# Reading an antibody interface, substitution by substitution

The target, a winged helix family transcriptional regulator from Helicobacter pylori (possibly a single domain): MNVKGKKEILAPKTAQLLEYFLEHKGQIISSQALENNLWEQAIDDSTLRTYIKVLRKLLGKDCIETHKGVGYRFNPL

The starting antibody Fv: VH: EVQLVESGGGLVQPGGSLRLSCAASGFTISYLQMHWVRQSPGKGLEWVARILPIAGVARYADSVKGRFTISADTSKNTAYLQMNSLRAEDTAIYYCSRGINMLVIPLQYWGQGTLVTVSS VL: DIQMTQSPILLSASVGDRVTITCRASQDIDDDLAWYQQRTNGSPRLLIYSASNLASGVPSRFSGSRSGTDFTLTISSLQPEDEADYYCQQYDSDRWTFGAGTKVEIK

The predicted pose of the binder on its target:
Amino acid sequence: MNVKGKKEILAPKTAQLLEYFLEHKGQIISSQALENNLWEQAIDDSTLRTYIKVLRKLLGKDCIETHKGVGYRFNPL
Amino acid sequence: EVQLVESGGGLVQPGGSLRLSCAASGFTISYLQMHWVRQSPGKGLEWVARILPIAGVARYADSVKGRFTISADTSKNTAYLQMNSLRAEDTAIYYCSRGINMLVIPLQYWGQGTLVTVSS
Amino acid sequence: DIQMTQSPILLSASVGDRVTITCRASQDIDDDLAWYQQRTNGSPRLLIYSASNLASGVPSRFSGSRSGTDFTLTISSLQPEDEADYYCQQYDSDRWTFGAGTKVEIK
């Protein structure tokens, strides 16, 4: 893995997260479900939030809703 | 080699319509933001629209919202810009562009552009 | 929309000179700032992204820096092929904006 500062050159998790959201369009997905389906080991919520931030920048900030204490919903409108 | 080739520009009357195409080769457009950027005489560069083809999510500049529609056909590896209700101020060279990769957004790859002229 | 104010509009310099172009954002844009070069009759070319990262294939005489909302493109030793228009562009918001451009001329 070649990490260059804040550049996210390696994007398999971002692509996987996007694909998971596309398969579950309009559904509220718990943070735990996202973590369990995309990482084979436990991660903290801050790691998930970082990937959500990247997707919001790519898609538009309103395409991914935060449901506080629950999870996220991809709603492309 | 990454290549973007725009086509479909031409002369059109105000109120008319035109469809631009951006044929991509050397990569698959599905997971990459595809953009249209235009350049008019005296105005420099203006971002017009973007789409993420796999998600079908599009965003537009205010100046074209409601009149232009960006779309993509992943089976043809081509992005499109449908331009309706054209105005004289839409006269420009229209560039198709793509970011460095999925995560690094700035526009590394540019086509040669296609000229759209809107006049009576 | 985020306004990007470039200065100067026109810059005339000699080969070998150190050239500095400035771009100010109307609000905080983090490091989400790119610089483009456009030669006469050419398509734009990415020079710098993330405020300071040199794009692939760009000569090392080009560099970028940030101080708050002020961004600078520097050409350490101007070459004849650097005669072009230069644009800054923010990609922090959903609606991207370019600066008005700086024309660099060789004396």

The site combines helical residues, including Leu18, Glu19, Leu22, Lys57, Leu58 and Leu59, with a loop running from Gly60 to Cys63. Numbering is sequential along each chain. Antibody residues are marked heavy-chain or light-chain; all others belong to the target.

Every structure and outcome here is a computed prediction, untested by experiment. Each candidate is made from, and compared with, the best design so far, called the reference.

## 1. Light-chain D94Y

Light-chain Asp94 in CDR-L3 lies near Asp62, another negative charge. Does D94Y reduce predicted affinity?

Result: Yes, greatly. The antibody can no longer be placed with confidence. Any relief from repulsion seems outweighed by losing aspartate or adding a bulky ring.

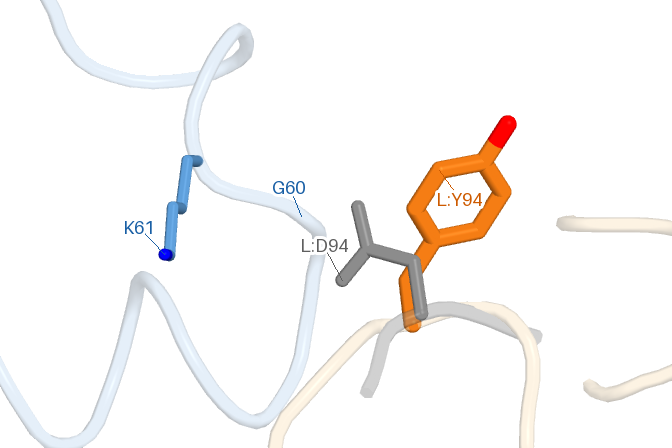
Light-chain D94Y beside Gly60 and Lys61, with the old side chain gray, the new one orange and target residues blue. These views use one predicted model apiece and draw its polar contacts as dashes; the discussion ignores those that don't recur across predictions.

## 2. Heavy-chain Y31T

Heavy-chain Tyr31 in CDR-H1 rests against Leu18 and Glu19, hydrogen bonding to the latter. Is modelled binding preserved, improved or reduced following Y31T?

Result: Reduced. The binding geometry becomes uncertain. Threonine keeps a hydroxyl but probably lacks the ring's reach and packing surface.

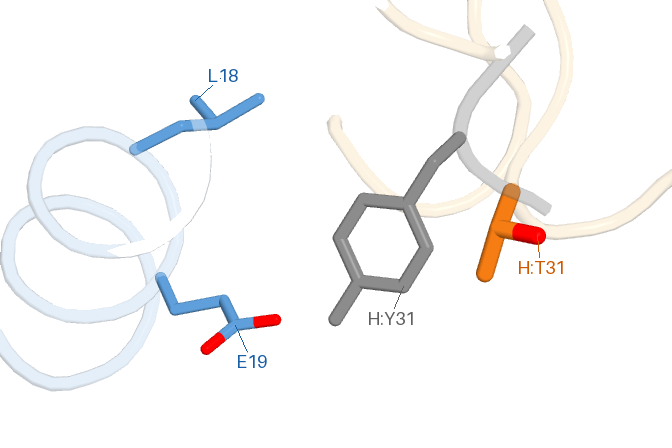
Heavy-chain Y31T with Leu18 and Glu19.

## 3. Heavy-chain Q33V

Heavy-chain Gln33 in CDR-H1 touches Leu58 and hydrogen bonds to its backbone. Does Q33V weaken or strengthen the predicted association?

Result: It weakens it sharply, and no reliable arrangement emerges. Valine's short, nonpolar side chain cannot make that bond, which may explain the loss.

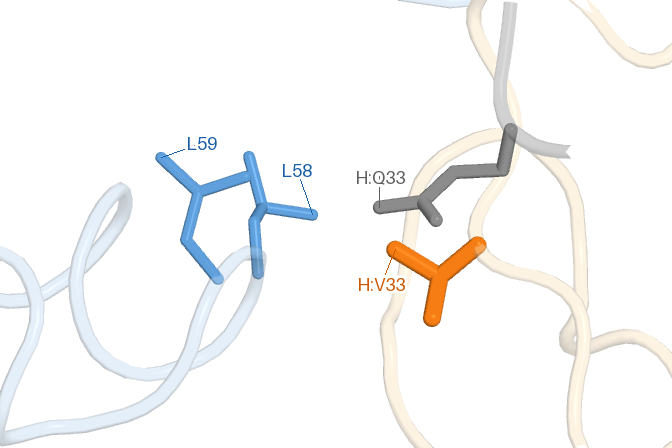
Heavy-chain Q33V with Leu58 and Leu59.

## 4. Light-chain N53T

Light-chain Asn53 in CDR-L2 has no consistent target contact. In what direction, if any, does N53T change computed binding?

Result: There is no appreciable change, and the reference stays. Threonine also finds no lasting partner, suggesting that this position contributes little.

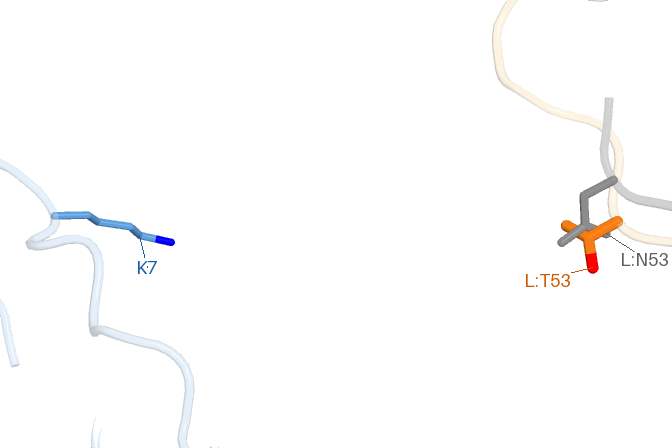
Light-chain N53T with Lys7.

## 5. Light-chain D92Q

Light-chain Asp92 in CDR-L3 forms a salt bridge with Lys57. Which way does predicted affinity move with D92Q?

Result: Downward. The antibody's placement becomes doubtful. Neutral glutamine can hydrogen bond, but probably cannot replace the charge attraction to lysine.

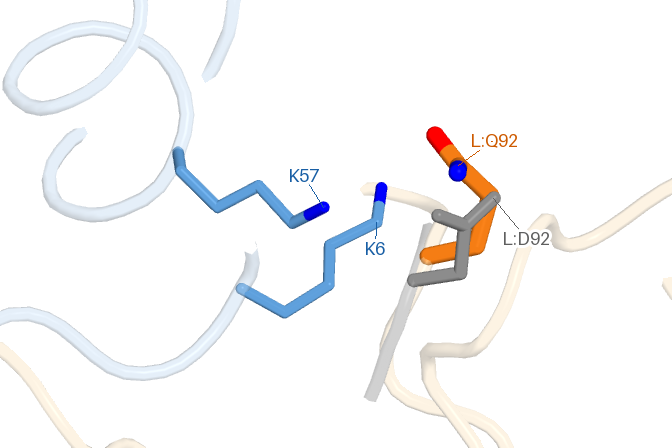
Light-chain D92Q with Lys6 and Lys57.

## 6. Light-chain D94L

Leucine replaces light-chain Asp94, the acidic neighbour of Asp62. Does the D94L candidate lose predicted affinity?

Result: Yes, it does. The complex is poorly defined. As with tyrosine, removing the like charge brings no net benefit, hinting that aspartate does something useful.

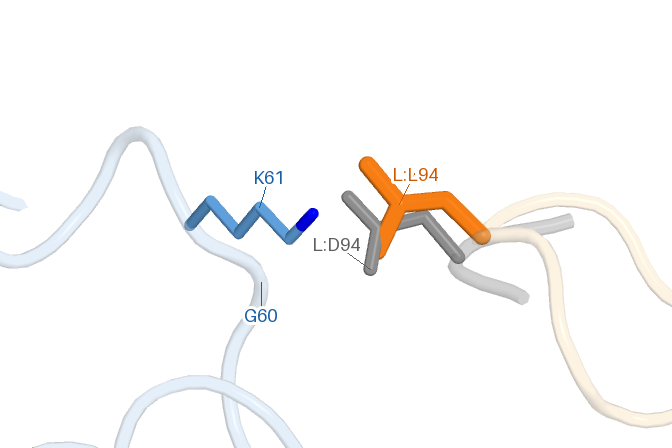
Light-chain D94L with Gly60 and Lys61.

## 7. Heavy-chain L103Q

Heavy-chain Leu103 in CDR-H3 lies against Ala11 and Thr14. Does L103Q reduce expected affinity?

Result: No, it raises it, and this candidate becomes the reference. Glutamine has no persistent contact here, and heavy-chain Met102 loses touch with Ala15. However, light-chain Asp92 gains a salt bridge and a backbone hydrogen bond with Lys61, while light-chain Asp94 settles against Gly60. The benefit may therefore be indirect, through a closer fit to the target loop.

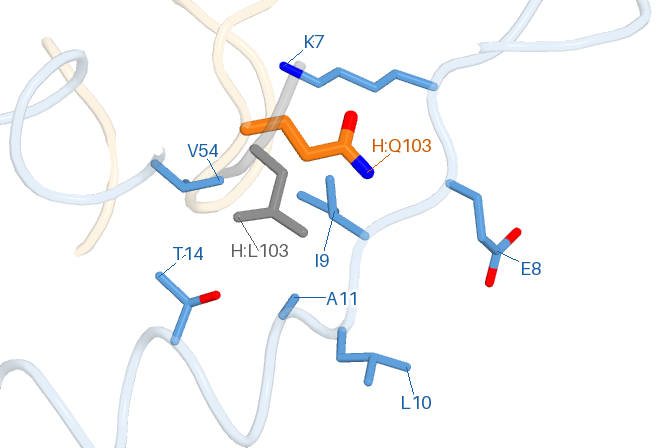
Heavy-chain L103Q with nearby residues including Ala11, Thr14 and Val54.

## 8. Light-chain D92E and R95T

Light-chain Asp92 now pairs with both Lys57 and Lys61 and makes a backbone hydrogen bond with Lys61. Light-chain Arg95, also in CDR-L3, has no regular target partner. Is predicted binding preserved, improved or reduced following D92E and R95T?

Result: Improved, and both substitutions carry forward. Glutamate keeps both links to Lys61 and trades the Lys57 salt bridge for a backbone hydrogen bond. Threonine makes no stable contact. Heavy-chain Met102 regains Ala15, while heavy-chain Val57 loses Cys63. A longer acid, or one less positive charge, could suit these lysines, but neither substitution can be credited alone.

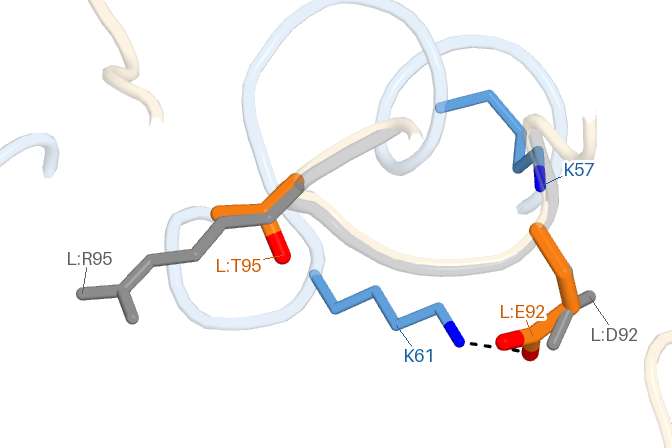
Light-chain D92E and R95T with Lys57 and Lys61, the old binder overlaid on the new pose.

## 9. Heavy-chain N101I and light-chain E92Y

Heavy-chain Asn101 in CDR-H3 has no sustained contact, whereas light-chain Glu92 engages Lys57 and Lys61. Do N101I and E92Y together weaken or strengthen the modelled association?

Result: They weaken it greatly. Isoleucine only grazes Ile9. Tyrosine retains the backbone bond with Lys61 but loses the salt bridge and the bond with Lys57. Added packing, of heavy-chain Val57 against Cys63 and heavy-chain Val104 against Lys57, does not compensate. Losing the acid is a plausible cause, consistent with D92Q, though the two effects are not separated.

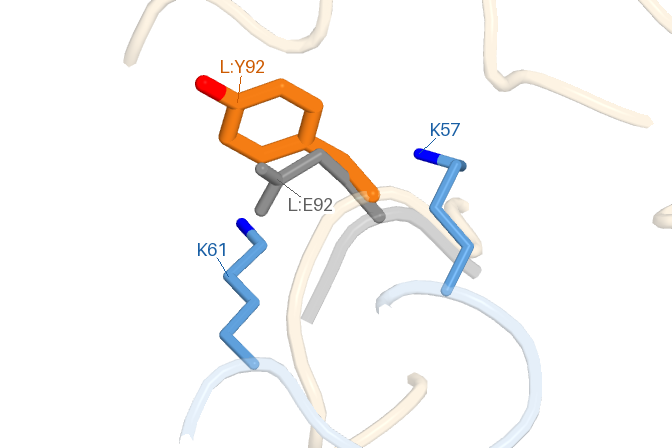
Light-chain E92Y with Lys57 and Lys61.

## 10. Heavy-chain L52P and I105L

Heavy-chain Leu52 in CDR-H2 nestles against Leu58 and Leu59, and heavy-chain Ile105 in CDR-H3 meets Lys57. In what direction, if any, do L52P and I105L change predicted binding?

Result: Steeply downward, with no dependable pose. Proline may distort CDR-H2 and remove hydrophobic packing, while leucine's different branching may fit Lys57 less well. Either or both could be responsible.

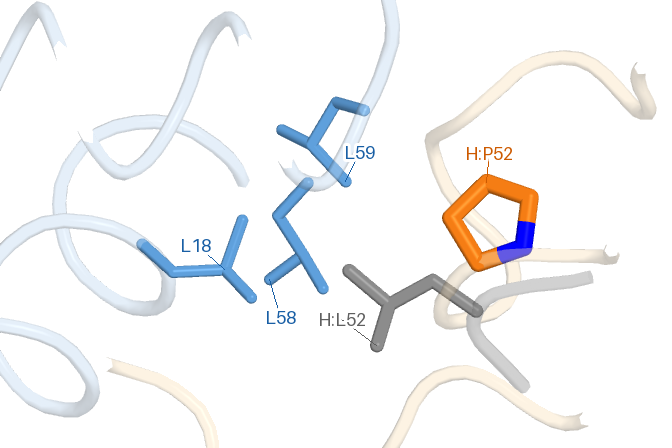
Heavy-chain L52P with Leu18, Leu58 and Leu59.

## 11. Heavy-chain Y31K

In the current reference, heavy-chain Tyr31 touches Lys6, Ala15, Leu18 and Glu19, still hydrogen bonding to Glu19. Which way does computed affinity move with Y31K?

Result: Far downward. Lysine forms a salt bridge with Glu19, the pose shifts, and heavy-chain Val57 picks up Cys63. The charge pair apparently cannot make up for the ring's lost packing.

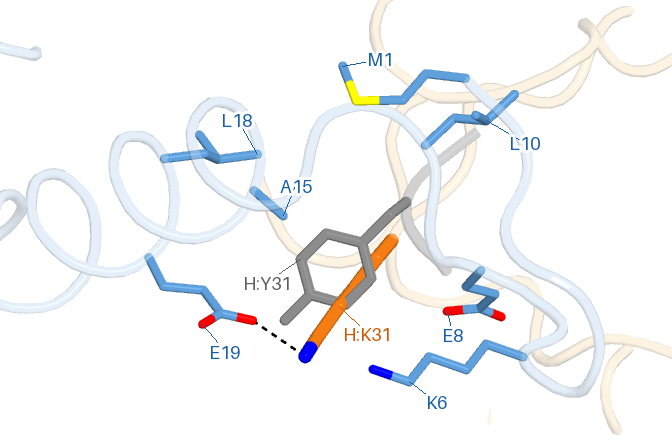
Heavy-chain Y31K with residues including Lys6, Ala15, Leu18 and Glu19.

## 12. Heavy-chain Y31R

Arginine replaces the same heavy-chain Tyr31, which spans Lys6, Ala15, Leu18 and Glu19. Does Y31R cost predicted affinity?

Result: Yes, a great deal. Arginine also pairs with Glu19, but the antibody shifts and light-chain Glu92 loses its backbone bond with Lys57. Together, threonine, lysine and arginine suggest that this patch needs tyrosine's broad packing surface.

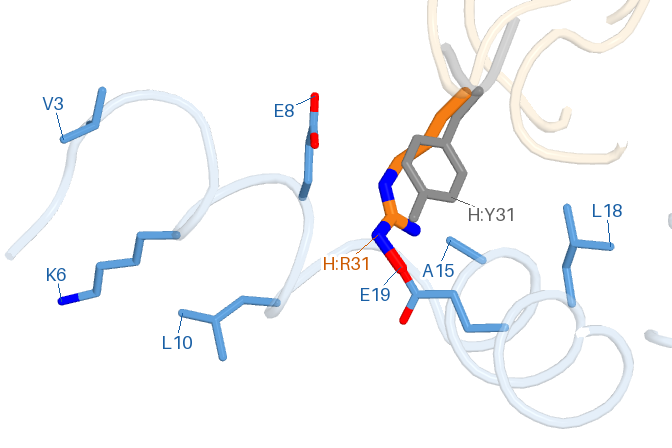
Heavy-chain Y31R with residues including Lys6, Ala15, Leu18 and Glu19.

## 13. Heavy-chain L52Y and N101Q

Heavy-chain Leu52 contacts Leu58 and Leu59, while heavy-chain Asn101 lacks a steady partner. Do L52Y and N101Q reduce modelled affinity?

Result: Yes, severely. The prediction yields no trustworthy arrangement. Tyrosine may crowd a patch that leucine fits, although a contribution from N101Q cannot be excluded.

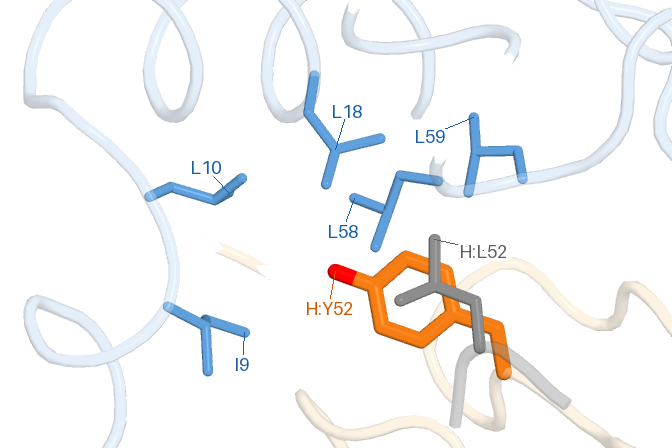
Heavy-chain L52Y with residues including Leu18, Leu58 and Leu59.

## 14. Light-chain D94T

Light-chain Asp94 remains near Asp62, but now touches Gly60 and hydrogen bonds to the Lys61 backbone. Is predicted binding preserved, improved or reduced following D94T?

Result: Greatly reduced, with the geometry left uncertain. Being small and polar seems insufficient, perhaps because threonine cannot reproduce aspartate's fit to the loop backbone.

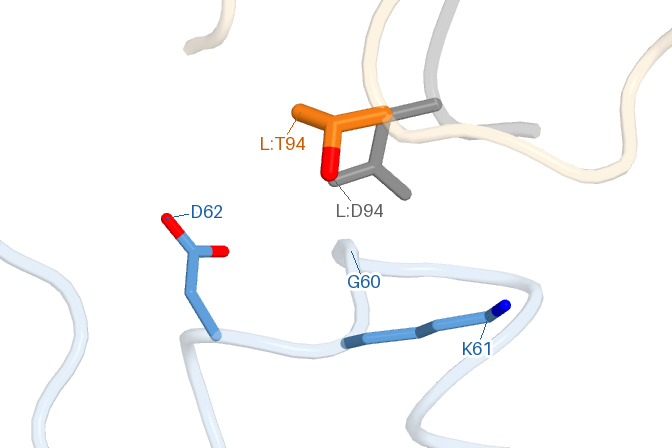
Light-chain D94T with Gly60, Lys61 and Asp62.

## 15. Light-chain D94W

Tryptophan takes the place of light-chain Asp94 against Gly60 and Lys61. Does D94W weaken or strengthen the expected association?

Result: It weakens it drastically, and no convincing pose is found. Aromatic, aliphatic and small polar replacements all fall short, suggesting that aspartate's fit outweighs its proximity to Asp62.

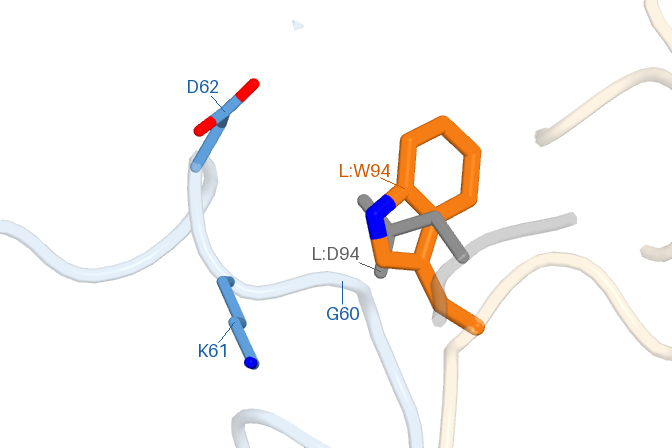
Light-chain D94W with Gly60, Lys61 and Asp62.

## 16. Heavy-chain L32I

Heavy-chain Leu32 in CDR-H1 makes no lasting target contact. In what direction, if any, does L32I change predicted binding?

Result: It stays about level, so the reference is retained. Isoleucine has no steady partner either, but the pose moves. Heavy-chain Arg50 gains a hydrogen bond to the Leu58 backbone, heavy-chain Met102 reaches Leu18, and heavy-chain Val104 meets Lys57. Extra contacts need not mean a better design.

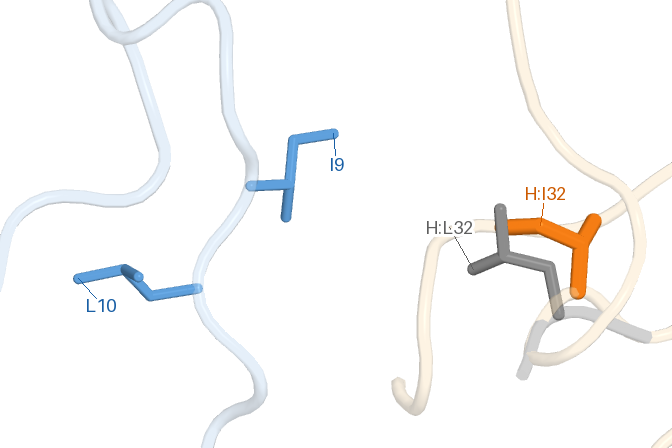
Heavy-chain L32I with Ile9 and Leu10.

## 17. Heavy-chain I100M

Heavy-chain Ile100 in CDR-H3 does not consistently touch the target. Which way does predicted affinity move with I100M?

Result: Upward, and the substitution is kept. Methionine likewise makes no stable target contact, so its contacts do not explain the gain. Its flexible, unbranched side chain might help CDR-H3 settle.

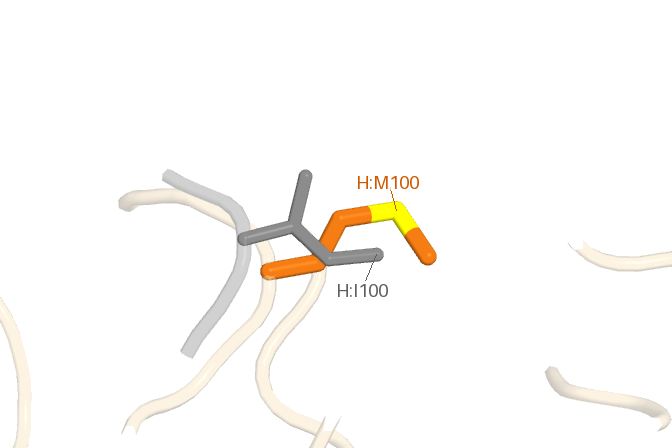
Heavy-chain I100M, with no target residue close enough to be drawn.

## What the target asks of a binder

The best design combines heavy-chain I100M and L103Q with light-chain D92E and R95T, and is predicted to bind far better than the start.

Its sequence: VH: EVQLVESGGGLVQPGGSLRLSCAASGFTISYLQMHWVRQSPGKGLEWVARILPIAGVARYADSVKGRFTISADTSKNTAYLQMNSLRAEDTAIYYCSRGMNMQVIPLQYWGQGTLVTVSS VL: DIQMTQSPILLSASVGDRVTITCRASQDIDDDLAWYQQRTNGSPRLLIYSASNLASGVPSRFSGSRSGTDFTLTISSLQPEDEADYYCQQYESDTWTFGAGTKVEIK

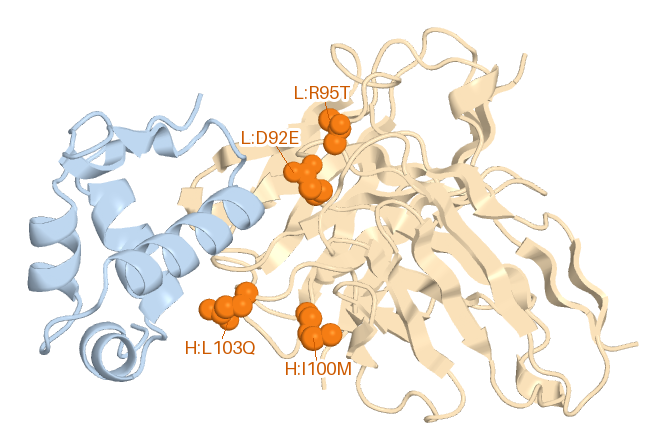
The final complex, with the target pale blue, the binder pale orange and the substituted side chains as orange spheres.

On the helices, the predictions favor hydrophobic packing supported by hydrogen bonds. Aromatic heavy-chain Tyr31 covers Ala15 and Leu18 while bonding to Glu19. Nonpolar heavy-chain Leu52, Ile54, Val57 and Met102 together cover Thr14, Ala15, Leu22, Leu58 and Leu59. Long polar side chains reach the target backbone: heavy-chain Gln33 at Lys57 and Leu58, and heavy-chain Arg50 at Lys57. In the final model, heavy-chain Gln103 also bonds to Thr14 and touches Val54.

Around the loop, they favor complementary charges: light-chain Asp32 with Lys57, light-chain Glu92 with Lys61, and heavy-chain Arg59 with Asp62. They also favor keeping light-chain Asp94 against Gly60 and the Lys61 backbone, despite the nearby acid.

The predictions argue against neutral replacements at light-chain positions 92 and 94, trading the heavy-chain Tyr31 ring for a small or positive side chain, and shortening heavy-chain Gln33 to valine. Proline and tyrosine at heavy-chain position 52 also look unfavorable, although each appears only alongside another substitution.